# Designing a minibinder for a GatB/YqeY domain-containing protein from Synergistales

Target sequence: MSDPLVERVQSELVAAMKRRDELSLSVLRMLKSAIQLAQVEKGRDAVLTDEEVVTLVQRLVKQRQEAAEQYRAGGAADRADRELEEARFLQGYLPEQLSDEELESLTRRVAQDTGAASPKDLGKVMGRVMPLVKGRAEGNRVRAAALKVLGS

Starting binder sequence: NIFILIYFIIQRHFYLLRLLIFMYIKFRRKRRSGELSDDDEEDFRDAKRDFKRDLDEDVSFVKKMLSS

Folding the sequences together gives this model.
């Protein structure tokens, strides 16, 4: 019985304030605001589910990793390291990620179960596999695995 | 390529600005209702400082890239 992620973000923000943890404060303040903005966009009185928060966190992690690549390529290694440190902090809200091998096995099983045989069936496979992944892989990774399994 | 980097920086700061404006609106609402705490003031001040720092760093980084 774990608390909803929305509640964890708030409680961890309060804890970071008490210990004056600048990295945690910066990241959690941004995450809280991002969650609240997404809830406004979802609708009046909406609350993000844990799955929706995980999806948001996955997007934020990807953005930090991409930024780090750009900063490092441009010679700003310290800035890149800060982005990666933020990404690692955010990854603490994600469930343990599937390996490439595990993801390929899962998508192959779904393709077999649904009779999917070609890239034309990608939507069918994605619709069945994404709920099973439960935030343990980014959508791009799932799509890539599905295309690999379906052949081209 | 430098254009991809500039685009990323612009998008990042638009996103951060949206979050800062959202915090400002909440801050102003609490001030108006008399519910503003010292923690709320510190949060907003820190968010403004973080935004300015990140922007200044990225501007300096872009200037360095353009001059090389």
């Amino acid at each position: 019985m774990s608390d909803p992620l929305v509640e964890r973000v708030q409680s961890e923000l309060v804890a970071a304030m008490k210990r004056r943890d600048e990295l945690s404060l910066s990241v959690l303040r941004m995450l809280k605001s991002a969650i609240q903005l997404a809830q406004v966009e979802k609708g009046r009185d909406a609350v993000l589910t844990d799955e929706e928060v995980v999806t948001l966190v996955q997007r934020l992690v990807k953005q930090r990793q991409e930024a780090a690549e750009q900063y490092r390529a441009g010679g700003a290694a310290d800035r890149a390291d800060r982005e990666l440190e933020e990404a690692r902090f955010l990854q603490g809200y994600l469930p343990e990620q599937l390996s490439d091998e595990e993801l390929e096995s899962l998508t192959r099983r779904v393709a077999q179960d649904t009779g999917a045989a070609s890239p034309k069936d990608l939507g069918k496979v994605m619709g069945r596999v994404m709920p099973l992944v439960k935030g343990r892989a980014e959508g791009n990774r799932v799509r890539a695995a599905a295309l690999k399994v379906l052949g081209s | 390529n430098i254009f991809i980097l500039i685009y990323f920086i612009i998008q990042r700061h638009f996103y951060l600005l949206r979050l800062l404006i959202f915090m400002y609106i909440k801050f102003r609402r609490k001030r108006r209702s008399g519910e503003l705490s010292d923690d709320d003031e510190e949060d907003f001040r820190d968010a403004k400082r973080d935004f300015k720092r990140d922007l200044d760093e990225d501007v300096s980084f872009v200037k360095k890239m353009l001059s090389s």

All structures and outcomes here come from computation, and none has been measured.

## Step 1: I9F/R18K

Is I9F/R18K predicted to hold the target more firmly than the starting binder does?

Prediction: Yes, far more firmly.

On the binder's first helix, I9 only grazes target Y71, whereas the larger F9 packs against it. K18 keeps the salt bridge to target E41 and adds contact with L37. Better nonpolar packing probably helps, though the credit cannot be divided. This variant becomes the parent sequence.

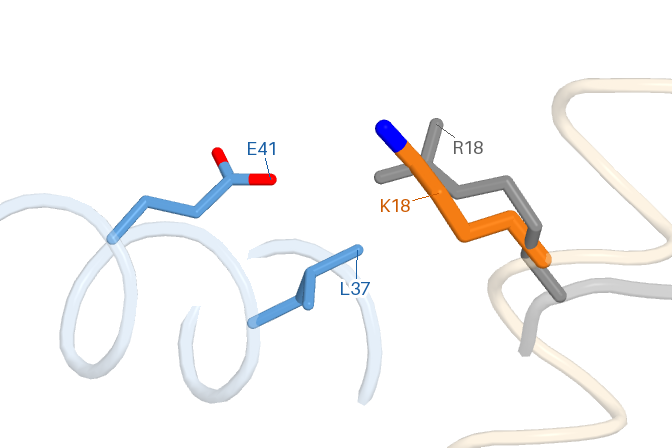
R18K beside target L37 and E41, with the old side chain gray, the new one orange and target residues blue. These views use one predicted model apiece and draw its polar contacts as dashes; the text counts only contacts that most of the models share.

## Step 2: L19T/M65L

Does the L19T/M65L variant retain less predicted affinity than the parent sequence?

Prediction: Yes, much less.

Binder L19 rests on target M30, S33, A34 and L37, a patch the smaller, more polar threonine hardly reaches. On the second helix, L65 loosens the contact M65 makes with target G74. Both losses may count, and neither mutation is kept.

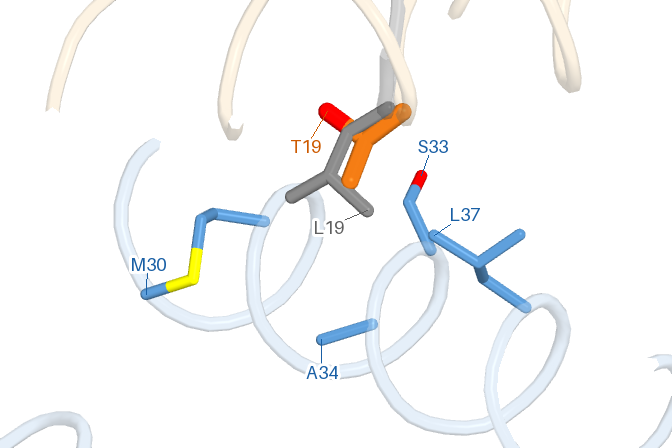
L19T beside target M30, S33, A34 and L37.

## Step 3: L5Y/D43Q

Were the binder to carry L5Y/D43Q, how would it fare?

Prediction: Likely on par with the parent sequence.

Binder Y5 lies against target Q70, as leucine does. Q43 trades a salt bridge with target R29 for a hydrogen bond and adds packing on M17, perhaps an even exchange. The parent sequence stays.

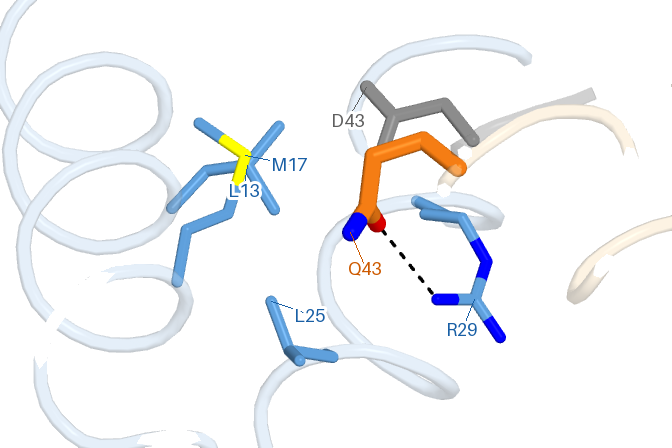
D43Q near target M17 and R29.

## Step 4: D54F

What is the expected binding outcome of D54F?

Prediction: Likely far weaker than the parent sequence.

Binder D54 forms a salt bridge with target R82. The variant cannot be placed reliably, so its contacts are unknown, but a bulky nonpolar ring may suit this charged area poorly. The mutation is dropped.

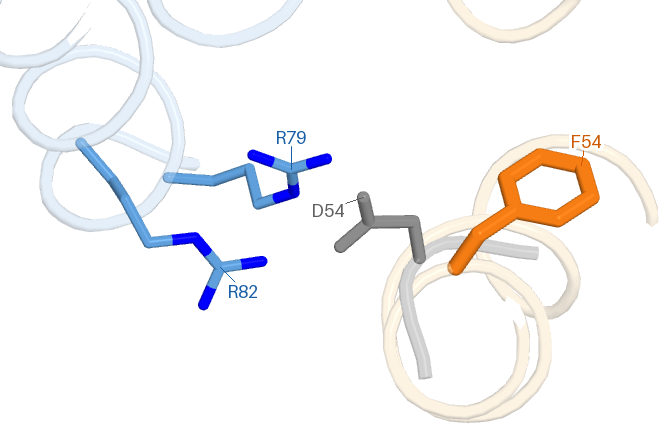
D54F laid onto the parent's pose, near target R79 and R82.

## Step 5: F9L/R53K

What does F9L/R53K do to predicted binding?

Prediction: A reduction.

Binder L9 makes only glancing contact with target Y71, while K53, like arginine, leaves a positive charge near target R82. Losing the aromatic packing is the likelier cause. The parent sequence is unchanged.

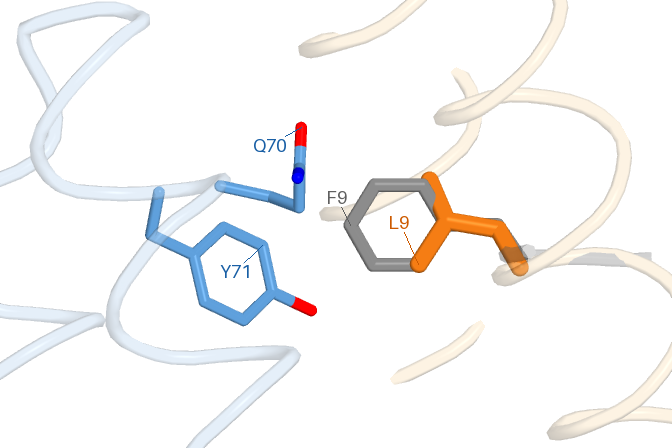
F9L beside target Q70 and Y71.

## Step 6: K26E/F61Y

Does the K26E/F61Y variant lose predicted affinity?

Prediction: Yes, a great deal.

Binder K26 lies against target Q36, but E26 finds no lasting partner. F61 nestles among target Q70, Y71, G74 and A76. Y61 hydrogen-bonds to the backbone of Q70 and G74 but keeps packing only on G74, and binder M65 loses its contact there. The hydroxyl may shift the ring out of a snug fit. Both mutations are discarded.

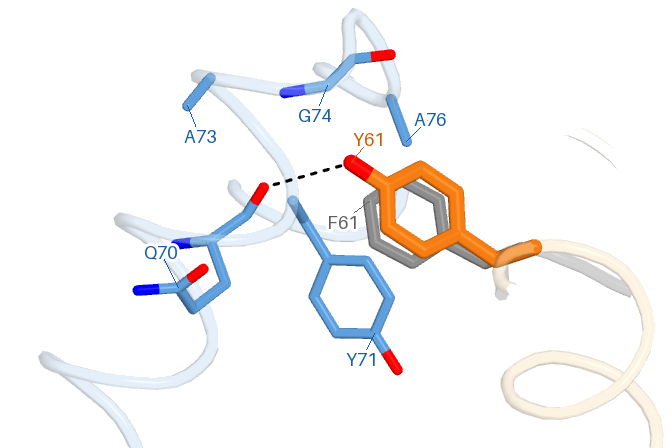
F61Y among target Q70, Y71, G74 and A76.

## Step 7: F8Y/D46F

Is F8Y/D46F expected to grip the target more firmly than the parent sequence does?

Prediction: No, less firmly.

Binder F8 covers target E66 and A67, whereas Y8 swaps A67 for Q70. F46 packs against target R29, which D46 only brushes. Leaving the nonpolar A67, or removing an acid near R29, could explain the decline. Neither mutation is adopted.

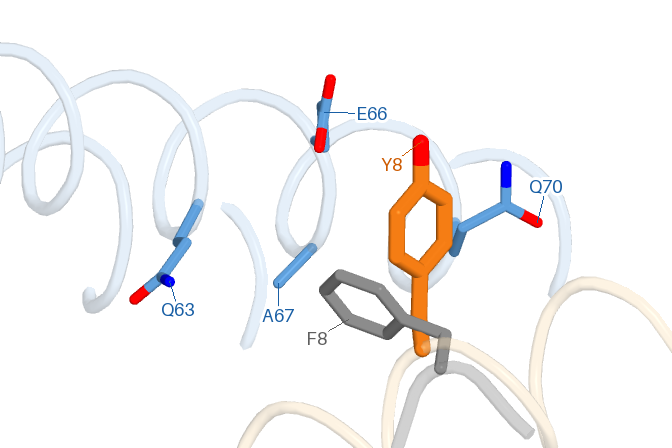
F8Y beside target E66, A67 and Q70.

## Step 8: R12Y/E57D

Does the R12Y/E57D variant keep less predicted affinity than the parent sequence?

Prediction: Yes, far less.

Binder R12 forms a salt bridge with target E83, despite nearby R64 and R79. Y12 offers hydrogen bonds to R64 and E83 and packing on Q63, but no charge. Shortening binder E57 preserves its bridge to target R82 and breaks the one to R79. The lost charge pairs plausibly outweigh the gains, and the parent sequence stands.

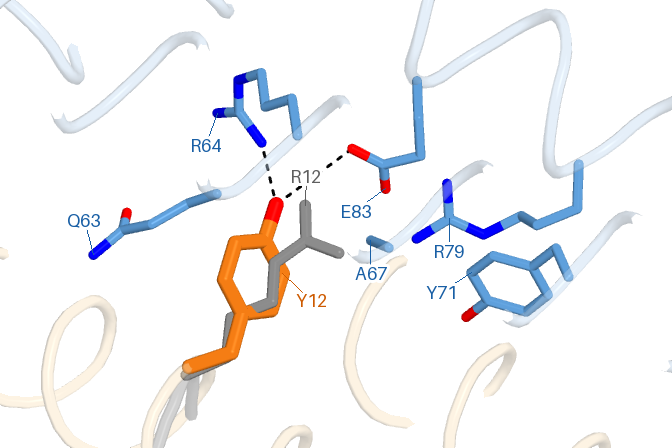
R12Y near target Q63, R64, R79 and E83.

## Step 9: A47T

How would a binder carrying A47T fare?

Prediction: Likely better than the parent sequence.

Binder A47 has no consistent contact, while the larger threonine reaches target R29. Binder D43 switches its salt bridge from R29 to target K32, and F8 gains contact with target Q63. Threonine may fill a gap beside the arginine. A47T joins the parent sequence.

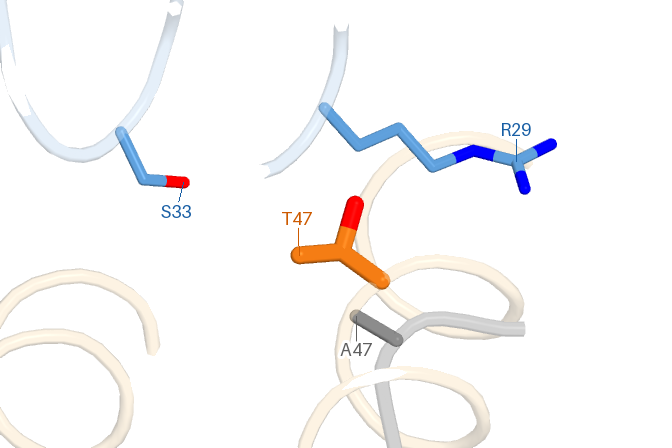
A47T beside target R29 and S33.

## Step 10: F8L/R53I

What binding outcome is expected from F8L/R53I?

Prediction: Likely severely impaired.

In the parent sequence, F8 spans target Q63, E66 and A67, and R53 sits near the like-charged target R82. The variant yields no trustworthy structure. Leucine may cover too little surface, or isoleucine may suit its charged surroundings poorly. Neither is carried forward.

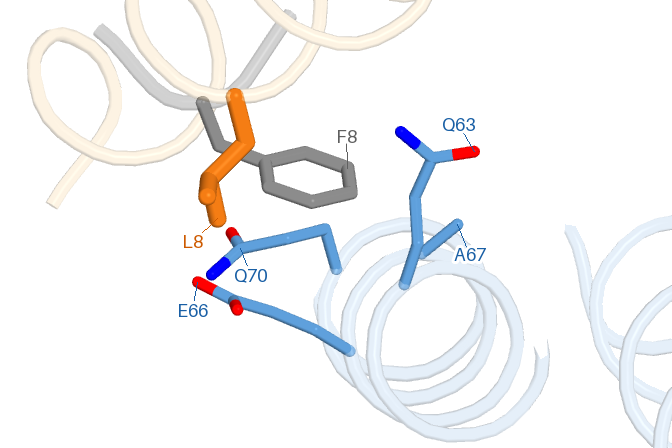
F8L laid onto the parent's pose, near target Q63, E66 and A67.

## Step 11: R12T/M65Y

How does R12T/M65Y change predicted binding?

Prediction: A large reduction.

Threonine cannot reproduce binder R12's salt bridge to target E83, and tyrosine may be too bulky where M65 meets target G74. These remain guesses, since the variant's placement is uncertain. The parent sequence stays.

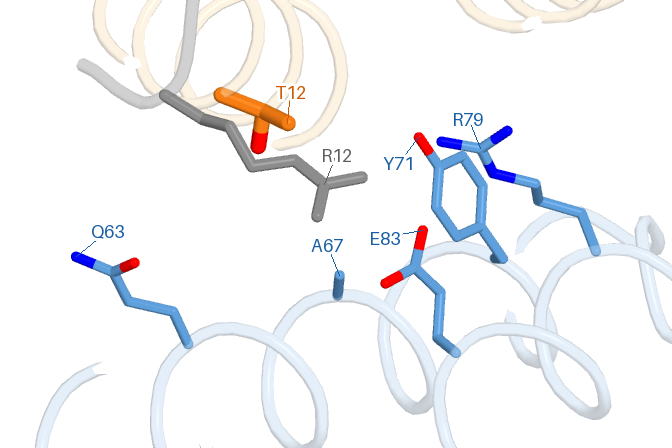
R12T near target Q63, R79 and E83.

## Step 12: F9L/R12H

Is predicted affinity lost with F9L/R12H?

Prediction: Yes, much of it.

Binder F9 now touches target Q70 and Y71, but leucine keeps only Y71. H12, shorter than arginine and mostly neutral, loses target E83 and has no stable partner. Binder T47 also leaves target R29. Step 5 already casts suspicion on F9L, and the missing salt bridge probably adds to the cost. Both are dropped.

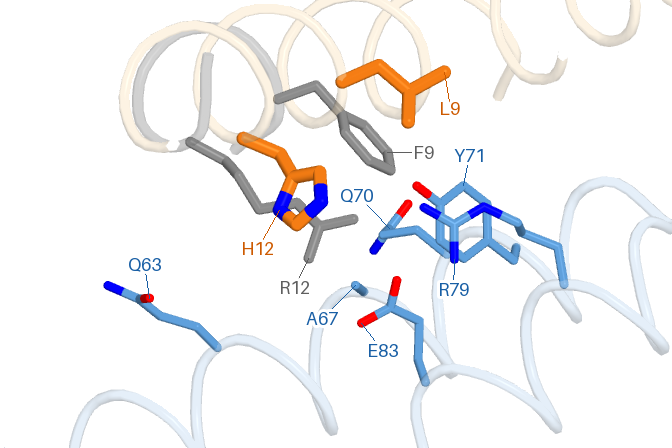
F9L/R12H near target Q70, Y71, R79 and E83.

## Step 13: L16I/D54R

Is L16I/D54R predicted to bind more firmly than the parent sequence?

Prediction: Yes, more firmly.

Binder D54 pairs with target R79 and R82. R54 instead forms a salt bridge with E86, hydrogen-bonds to the side chain and backbone of S26, and packs on M30, though it approaches the like-charged R64. Binder I16, replacing a leucine with no regular contact, just brushes target M30. Arginine's long reach probably explains the gain, but it is not tested alone. Both mutations enter the parent sequence.

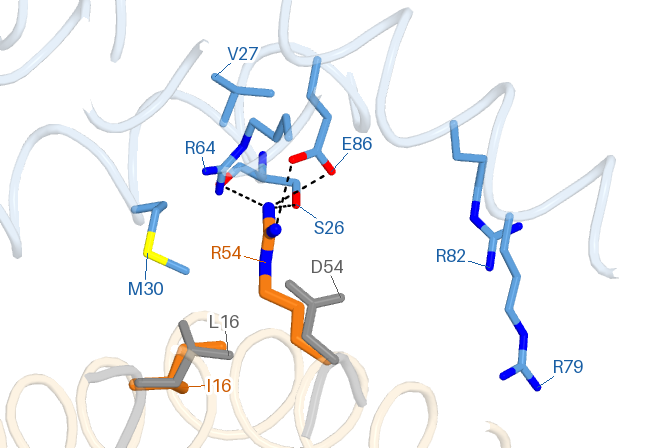
L16I/D54R near target S26, M30, R64 and E86.

## Step 14: H13Y/D43E

Does the H13Y/D43E variant hold less predicted affinity than the parent sequence?

Prediction: No, about the same.

Neither histidine nor tyrosine at binder position 13 steadily engages the target. D43 now only skims target M17, R29 and K32, while the longer E43 forms a salt bridge with K32, to no evident benefit. The parent sequence is retained.

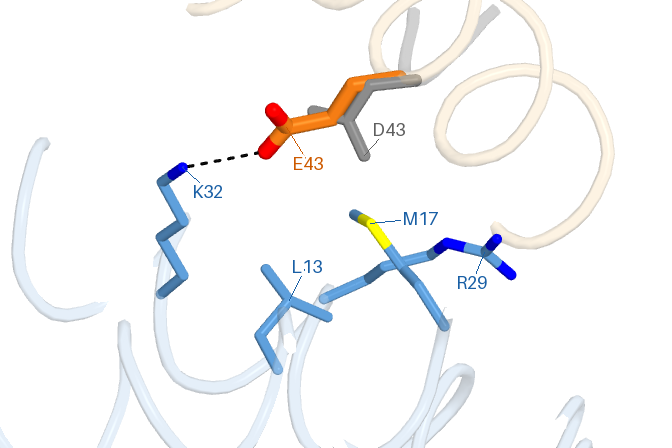
D43E near target M17, R29 and K32.

## Step 15: D43E

With D43E alone, how would the binder fare?

Prediction: Likely level with the parent sequence.

Binder E43 again pairs with target K32. Water may compete for these charges, leaving little net gain. The match with step 14 suggests that H13Y is neutral too. D43E is not kept.

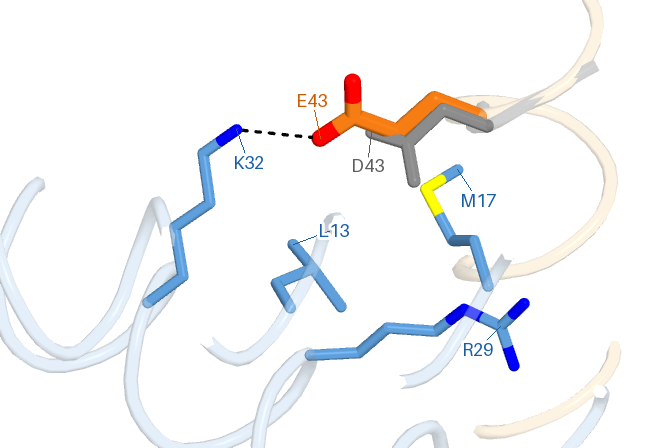
D43E alone, near target R29 and K32.

## Step 16: K26R

What is the expected effect of K26R on binding?

Prediction: Likely comparable to the parent sequence.

Binder K26 now hydrogen-bonds to target Q36, while arginine packs against it. Either long, positive side chain seems to serve, and lysine stays.

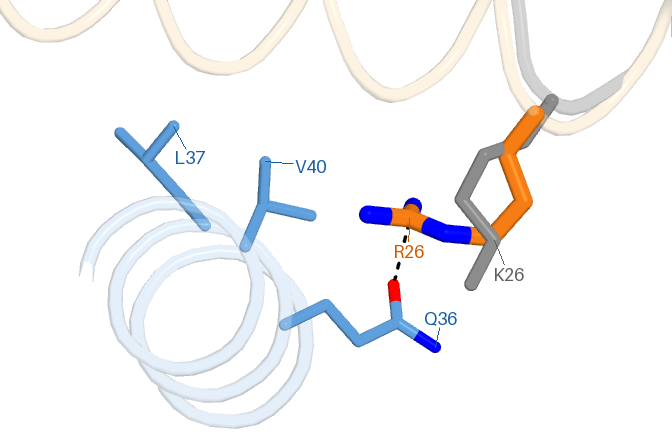
K26R beside target Q36, L37 and V40.

## Step 17: R12D/F61L

What is the predicted binding outcome of R12D/F61L?

Prediction: A steep reduction.

Binder D12 pairs with target R64 instead of E83. L61 gives up phenylalanine's packing on target Q70, Y71, G74 and A76 and merely grazes R79. Binder D58 also loses its hydrogen bond to target Y71. The new salt bridge apparently cannot make up for all this, so the parent sequence stands.

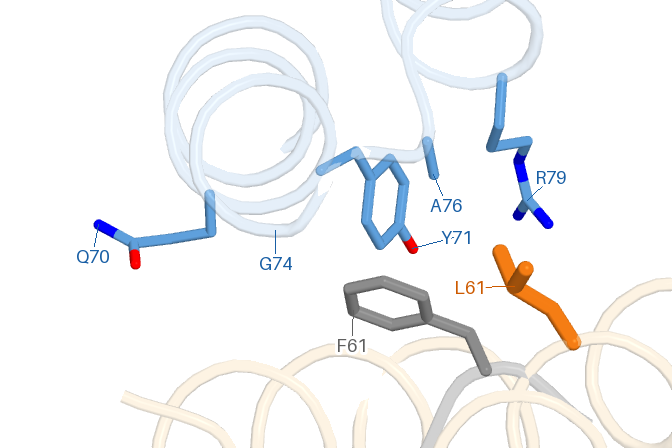
F61L near target Y71, G74, A76 and R79.

## Step 18: R54A/D58E

Does the R54A/D58E variant give up predicted affinity?

Prediction: Yes, by a wide margin.

Alanine is too short to replace binder R54's links to target S26, M30 and E86. Lengthening binder D58 could disturb its hydrogen bond to target Y71 or press its charge toward E83. With no dependable structure for the variant, both explanations are tentative. Neither mutation is retained.

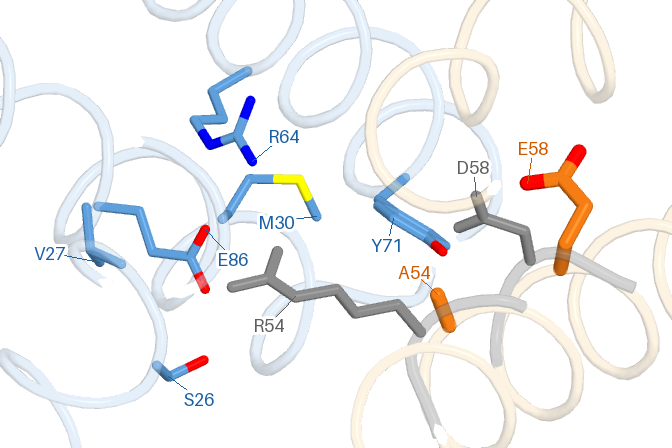
R54A/D58E laid onto the parent's pose, near target S26, M30, Y71 and E86.

## Step 19: K18H/F22Y

Is K18H/F22Y expected to hold the target more firmly than the parent sequence does?

Prediction: No, about as firmly.

Binder H18 keeps contact with target L37 but loses the salt bridge to E41. Y22 covers target Q36, L37 and V40, just as phenylalanine does. Preserved packing may matter more here than the charge pair. The parent sequence is unchanged.

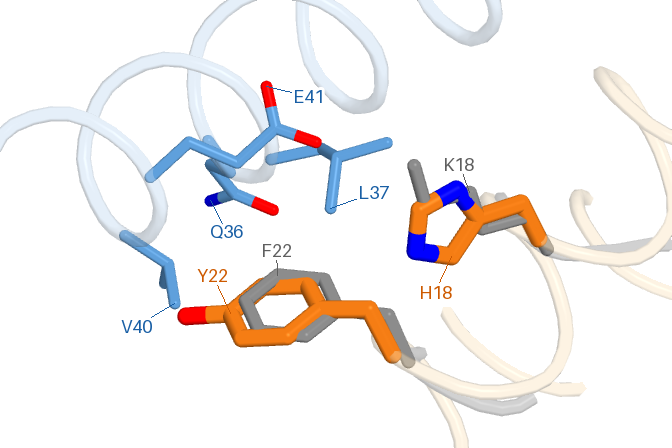
K18H/F22Y beside target Q36, L37, V40 and E41.

## The resulting design

The best design carries I9F/L16I/R18K/A47T/D54R. It is predicted to bind far better than the starting binder, with a confidently modelled interface.

Final sequence: NIFILIYFFIQRHFYILKLLIFMYIKFRRKRRSGELSDDDEEDFRDTKRDFKRRLDEDVSFVKKMLSS

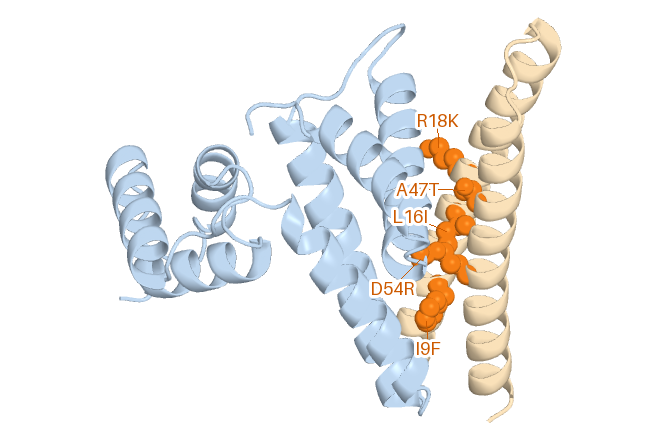
The final complex, with the target pale blue, the binder pale orange and side chains that differ from the start as orange spheres.

## What this target wants from a binder

The predictions favor phenylalanine at binder positions 8, 9 and 61, covering the target from Q63 to A76. They also favor leucine at 19 against target S33 and L37, methionine at 65 against G74, and threonine at 47 against R29.

Among charged binder residues, they favor R12 reaching target E83, R54 linking S26, M30 and E86, and E57 beside R79 and R82. Binder positions 5, 13, 18, 22 and 43 appear more tolerant, and 26 accepts lysine or arginine.

Most mutations come in pairs, so individual blame is uncertain. Still, the predictions argue against leucine or tyrosine at binder positions 8, 61 and 65, smaller side chains at 9 and 19, replacing R12, and phenylalanine or alanine at 54.